Mutations in a minibinder against a Bacteroidia NadR/Ttd14 AAA domain-containing protein

The binder covered a surface of the NadR/Ttd14 AAA domain-containing protein formed by several helices and their adjoining loops, where aromatic and aliphatic side chains were bordered by charged ones. All structures were computed, and whether a mutation strengthened, weakened or maintained binding was likewise calculated rather than measured.

Target sequence: MAEKIKHIVITGPESTGKTELARGLAEHFQTTWVPEYARSYVENLGRPYTRKDVETIARHQLLQEKEFQAKAQNGFLFFDTWLIITKIWFEVVYGECPDWVKEHISQSPIDLFLVCDTDLPWIPDSVRENGGEKRDELMEMYCREIESFGFPYAIVSGSGKARLNNALKFIHEKL

Starting 76-residue binder: QESRRERRLREIREFIRFLRERAEDEIAFFARVYLERTMEAAERTGDEELLAELVEFGERLMRIFEEAERRNGRAN

In the starting model, binder loop residues Glu24 and Asp25 met target Ser15, Pro13 and Tyr142. The binder's second helix laid Ile27, Phe29, Phe30, Val33 and Tyr34 across a patch that included target Val42, Tyr49, Ile88 and Trp89. Its third helix ran from target Val93 to Glu137. Each variant was made from and compared with the reference, the best design up to that point.

Under Asp25→Leu/Phe30→Leu, predicted affinity dropped sharply. Binder Asp25 had hydrogen-bonded to target Tyr142, and Phe30, in the second helix, had rested on target Ala38, Val42 and Trp89. Leucine offers neither a polar side chain nor a flat ring, but the variant could not be placed reliably, leaving the cause unresolved.

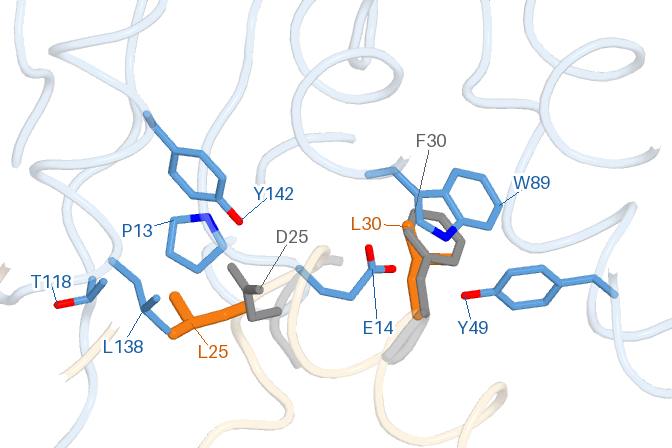
Asp25→Leu/Phe30→Leu near target Pro13, Tyr49, Trp89 and Tyr142, with old side chains gray, new ones orange and target residues blue. Throughout, dashed lines are the polar contacts of just the one model drawn; only those that persist from model to model count as bonds in the text.

Ile27→Trp/Phe30→Gln likely made a far poorer binder than the reference. Binder Ile27 had sat among target Ile88, Trp89, Val92, Met141 and Tyr142. Tryptophan might have overfilled this site, and glutamine brought a polar amide to a largely nonpolar one. With no dependable model of the complex, both explanations remained conjecture.

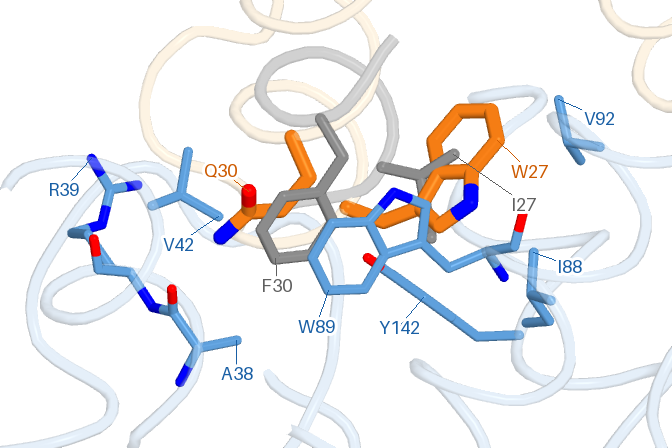
Ile27→Trp/Phe30→Gln with target Ala38, Val42, Ile88, Trp89 and Val92.

For Asp25→Tyr/Arg60→Met, the model expected binding to fall steeply. Binder Tyr25 reached target Leu120 and Trp122 but gave up the hydrogen bond to Tyr142. In the third helix, Met60 could not replace the arginine's hydrogen bonds to the backbone of target Val92 and Val93. The binder shifted, and its Ile27 left target Trp89, suggesting that new nonpolar contacts did not offset the lost anchors.

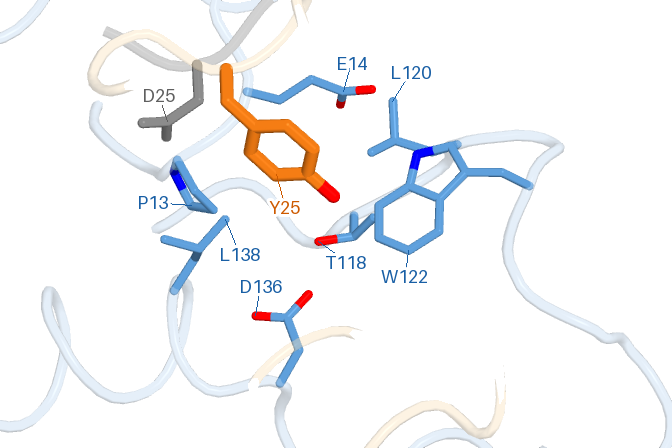
Asp25→Tyr with target Pro13, Leu120, Trp122 and Leu138.

Leu61→Met/Glu69→Gln, both in the third helix, was predicted to bind more loosely than the reference. Binder Met61 lay against target Val92 and Val93, where leucine had only grazed Val92, and Gln69 stayed on target Glu137 without the former like-charge pairing. These seemingly favorable changes did not explain the result, although binder Glu24 lost a hydrogen bond to target Ser15.

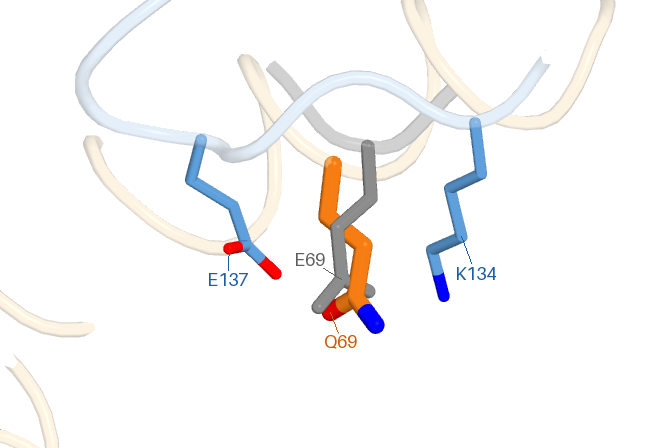
Glu69→Gln with target Lys134 and Glu137.

According to the model, Ile27→Val severely impaired recognition of the target. The shorter side chain still touched target Ile88, Val92 and Tyr142 but no longer reached Trp89 or Met141, and binder Glu24 again lost a bond to target Ser15. Since only one methylene group had been removed, this hydrophobic pocket appeared to need close filling.

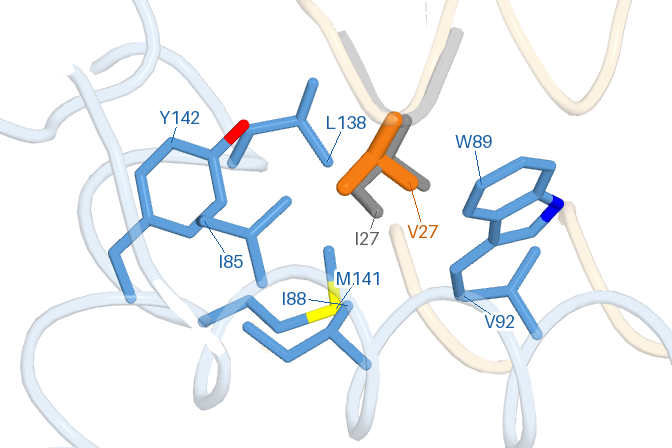
Ile27→Val with target Ile88, Trp89, Val92, Met141 and Tyr142.

Phe57→Arg was predicted to be a stronger binder and became the reference. In the third helix, the phenylalanine had rested on target Val93, whereas the arginine lay against Tyr94. A long, flexible side chain with a charged tip may suit this end of the target helix better than a rigid ring. Elsewhere, binder Glu26 gained contact with target Lys18, and binder Phe30 with target Arg39.

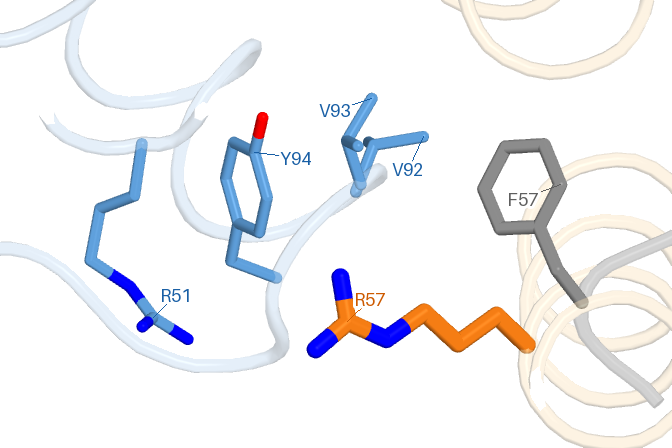
Phe57→Arg with target Arg51, Val92, Val93 and Tyr94.

With Ile27→Met/Asn72→Tyr, computed affinity moved far downward. Binder Met27 retained target Ile88, Trp89 and Tyr142 but lost Val92. Tyr72, late in the third helix, stayed on target Glu137 without the asparagine's hydrogen bond to the Asp136 backbone. Unbranched methionine may have fitted the pocket less well, though its effect was not isolated.

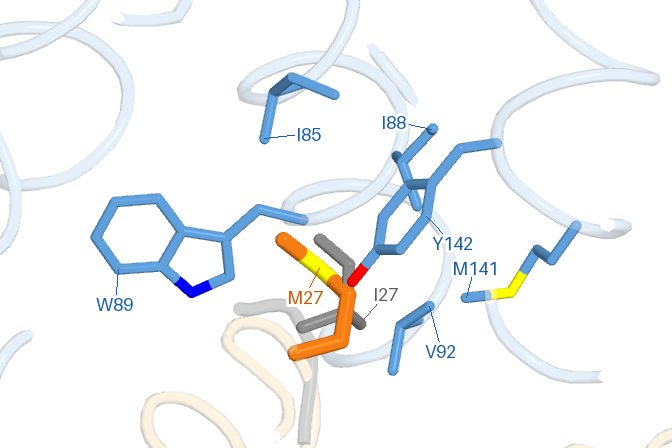
Ile27→Met with target Ile88, Trp89, Val92 and Tyr142.

Glu24→Asp/Asn72→Phe was likely on a par with the reference in predicted binding and was not carried forward. Binder Asp24 kept the backbone hydrogen bond to target Glu14 and added bonds to Glu14 and Ser15, as suits a short carboxylate beside a loop. Phe72 exchanged the bond to target Asp136 for contact with Glu140. The effects may have cancelled, or both may have been small.

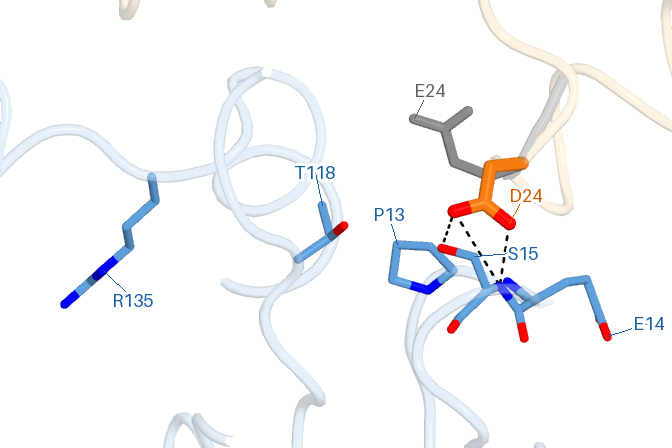
Glu24→Asp with target Pro13, Glu14 and Ser15.

For Ala31→Leu/Phe65→Val, binding was expected to fall. Binder Leu31, in the second helix, reached target Val92, while binder Ile27 lost that contact, possibly through crowding. In the third helix, Phe65 had covered target Leu138, but the smaller valine met Glu137 instead, an apparently poorer partner for a nonpolar group.

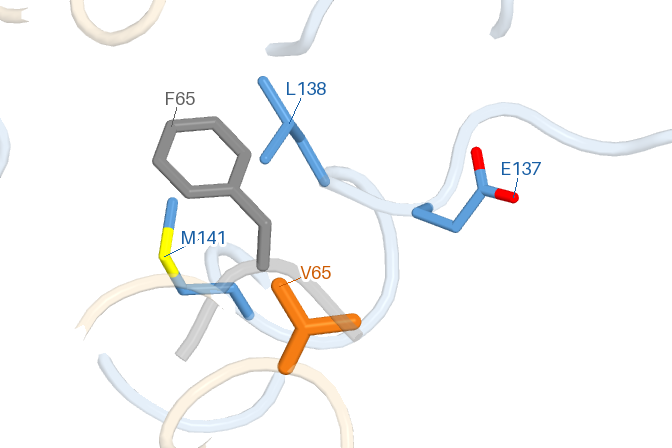
Phe65→Val with target Glu137, Leu138 and Met141, the old binder superposed on the new pose.

Glu26→Val/Glu69→His probably bound much more loosely than the reference in the model. Binder Glu26, early in the second helix, had formed a salt bridge with target Lys18 and a hydrogen bond with Thr81. Valine could make neither and only brushed the surface. His69 gained a hydrogen bond to target Glu137, so the loss at position 26 seemed the likelier cause.

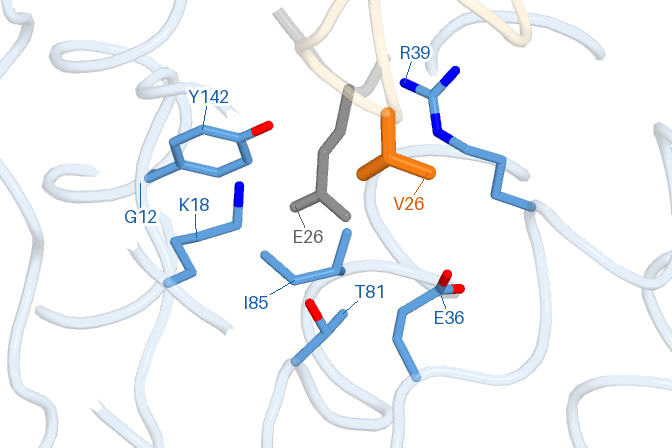
Glu26→Val with target Lys18, Glu36, Thr81 and Ile85.

The calculations indicated that Asp25→Lys/Arg60→Ile greatly impaired recognition. Lysine reversed the binder's charge beside target Leu138 and Tyr142, and isoleucine removed the group that had hydrogen-bonded to the backbone of target Glu91, Val92 and Val93. No trustworthy binding arrangement emerged, so the two effects could not be separated.

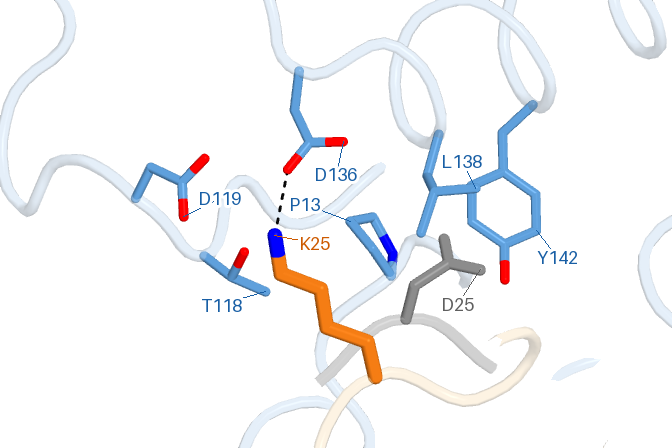
Asp25→Lys with target Pro13, Asp136, Leu138 and Tyr142.

Arg22→Lys/Glu26→Arg was a weaker predicted binder than the reference. In the binder loop, Lys22 formed a salt bridge with target Glu137, whereas the arginine had lain beside the like-charged Lys134. Binder Arg26 paired with target Glu36 but approached the positive Arg39 and abandoned Lys18 and Thr81. The new salt bridges apparently did not replace what the glutamate had supplied.

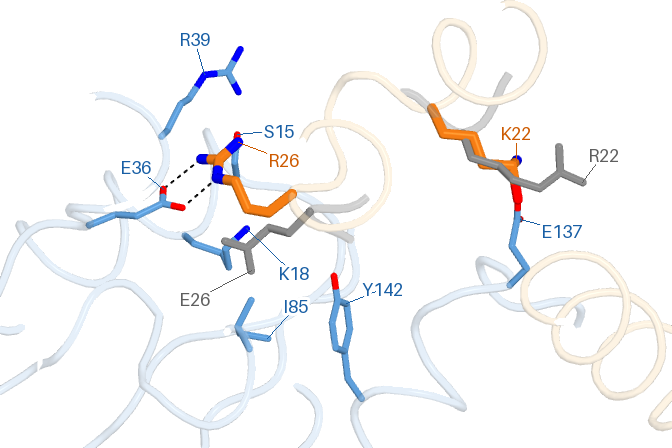
Arg22→Lys/Glu26→Arg with target Lys18, Glu36, Arg39 and Glu137.

Under Arg22→His/Val33→Ala, modelled affinity declined substantially. Binder His22 touched target Leu120 in place of Lys134. In the second helix, Ala33 scarcely reached target Val42 and Tyr49, against which the valine had fitted. The binder moved, and its Arg37 lost a hydrogen bond to the target Val42 backbone, consistent with a loss of support beneath the helix.

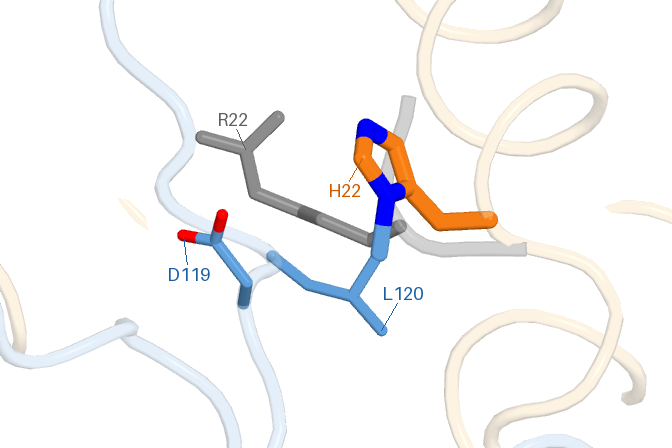
Arg22→His with target Asp119 and Leu120, the old binder superposed on the new pose.

Glu24→Tyr likely gave a poorer binder than the reference. The glutamate had made a backbone hydrogen bond with target Glu14, whereas the tyrosine made only glancing contact there. Because either residue could supply that bond, the bulky ring presumably disturbed how the binder loop sat.

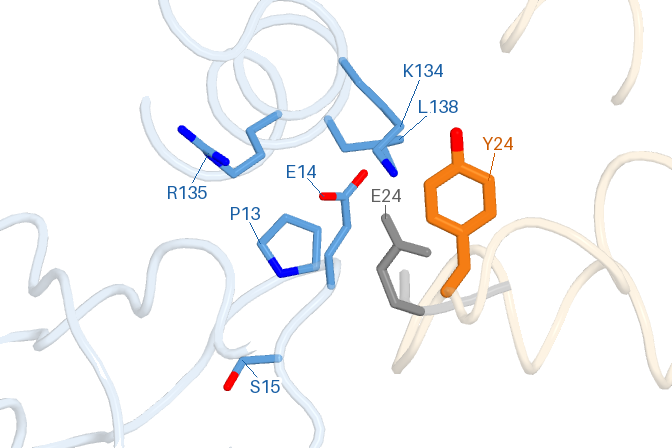
Glu24→Tyr with target Pro13, Glu14 and Ser15.

For Asp25→Met, the model expected weaker binding. Methionine kept contact with target Leu138 and Tyr142 and added Pro13 and Met139, but lost the aspartate's hydrogen bond to Tyr142. The backbone of binder Glu26 bonded to that tyrosine instead, and Glu26 left target Lys18. This isolated mutation suggested that a short polar side chain mattered more here than added packing.

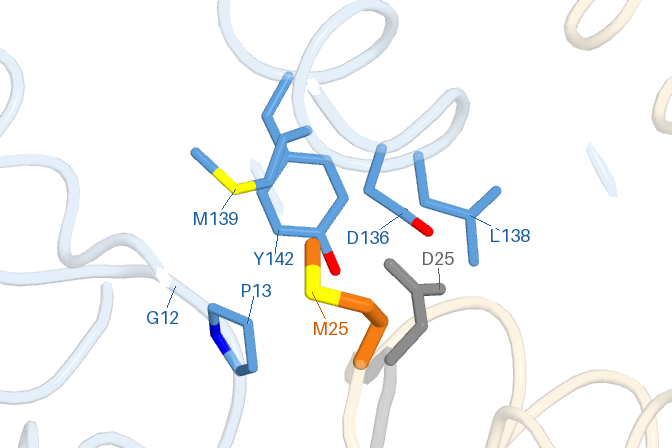
Asp25→Met with target Pro13, Leu138, Met139 and Tyr142.

Phe30→Tyr/Thr38→Asn was predicted to bind more tightly and became the reference. Binder Tyr30 preserved the ring's contacts with target Ala38, Arg39, Val42 and Trp89 and added a hydrogen bond to the Arg39 backbone, presumably through its hydroxyl. Binder Asn38, in the second helix, settled against target Pro48, which threonine had hardly reached. Either or both could have contributed.

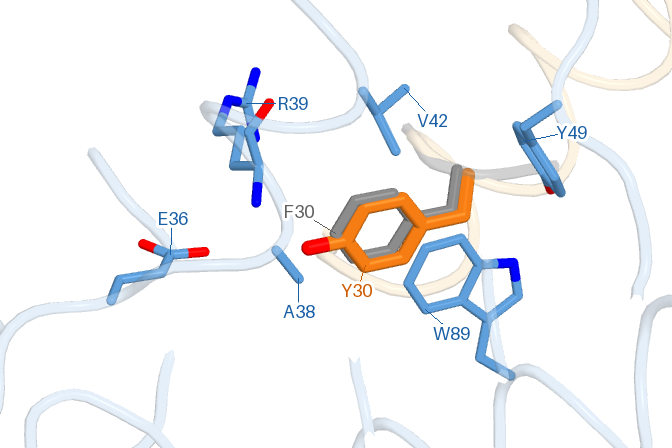
Phe30→Tyr with target Ala38, Arg39, Val42, Tyr49 and Trp89.

The best design overall carried Phe30→Tyr/Thr38→Asn/Phe57→Arg. Its interface was modelled with confidence, and its predicted binding far exceeded that of the starting design.

Final sequence: QESRRERRLREIREFIRFLRERAEDEIAFYARVYLERNMEAAERTGDEELLAELVERGERLMRIFEEAERRNGRAN

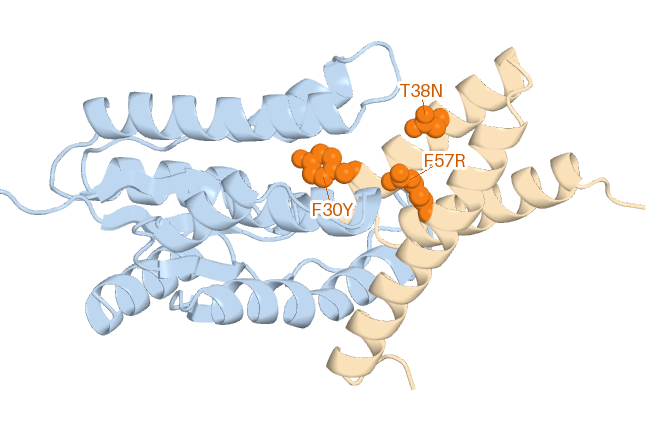
The final complex, with the target pale blue, the binder pale orange and side chains that differ from the start as orange spheres.

The predictions favored a closely fitted hydrophobic center on the binder's second helix: isoleucine at 27 against target Ile88, Trp89 and Val92, an aromatic ring at 30, and valine at 33 on target Val42 and Tyr49. Tyrosine at 30 and asparagine at 38 were favored as a pair. Around this center they favored a small or flexible acid at binder position 24, aspartate at 25 for target Tyr142, and glutamate at 26 for target Thr81. On the third helix they favored arginine at 57 beside target Tyr94, with Arg60 and Phe65 best retained. The evidence for positions 26, 33, 60 and 65 came only from paired mutations. The changes to avoid were resizing Ile27, removing the ring at 30, and trading the acids at 24 to 26 for nonpolar, aromatic or basic residues, even where new contacts resulted.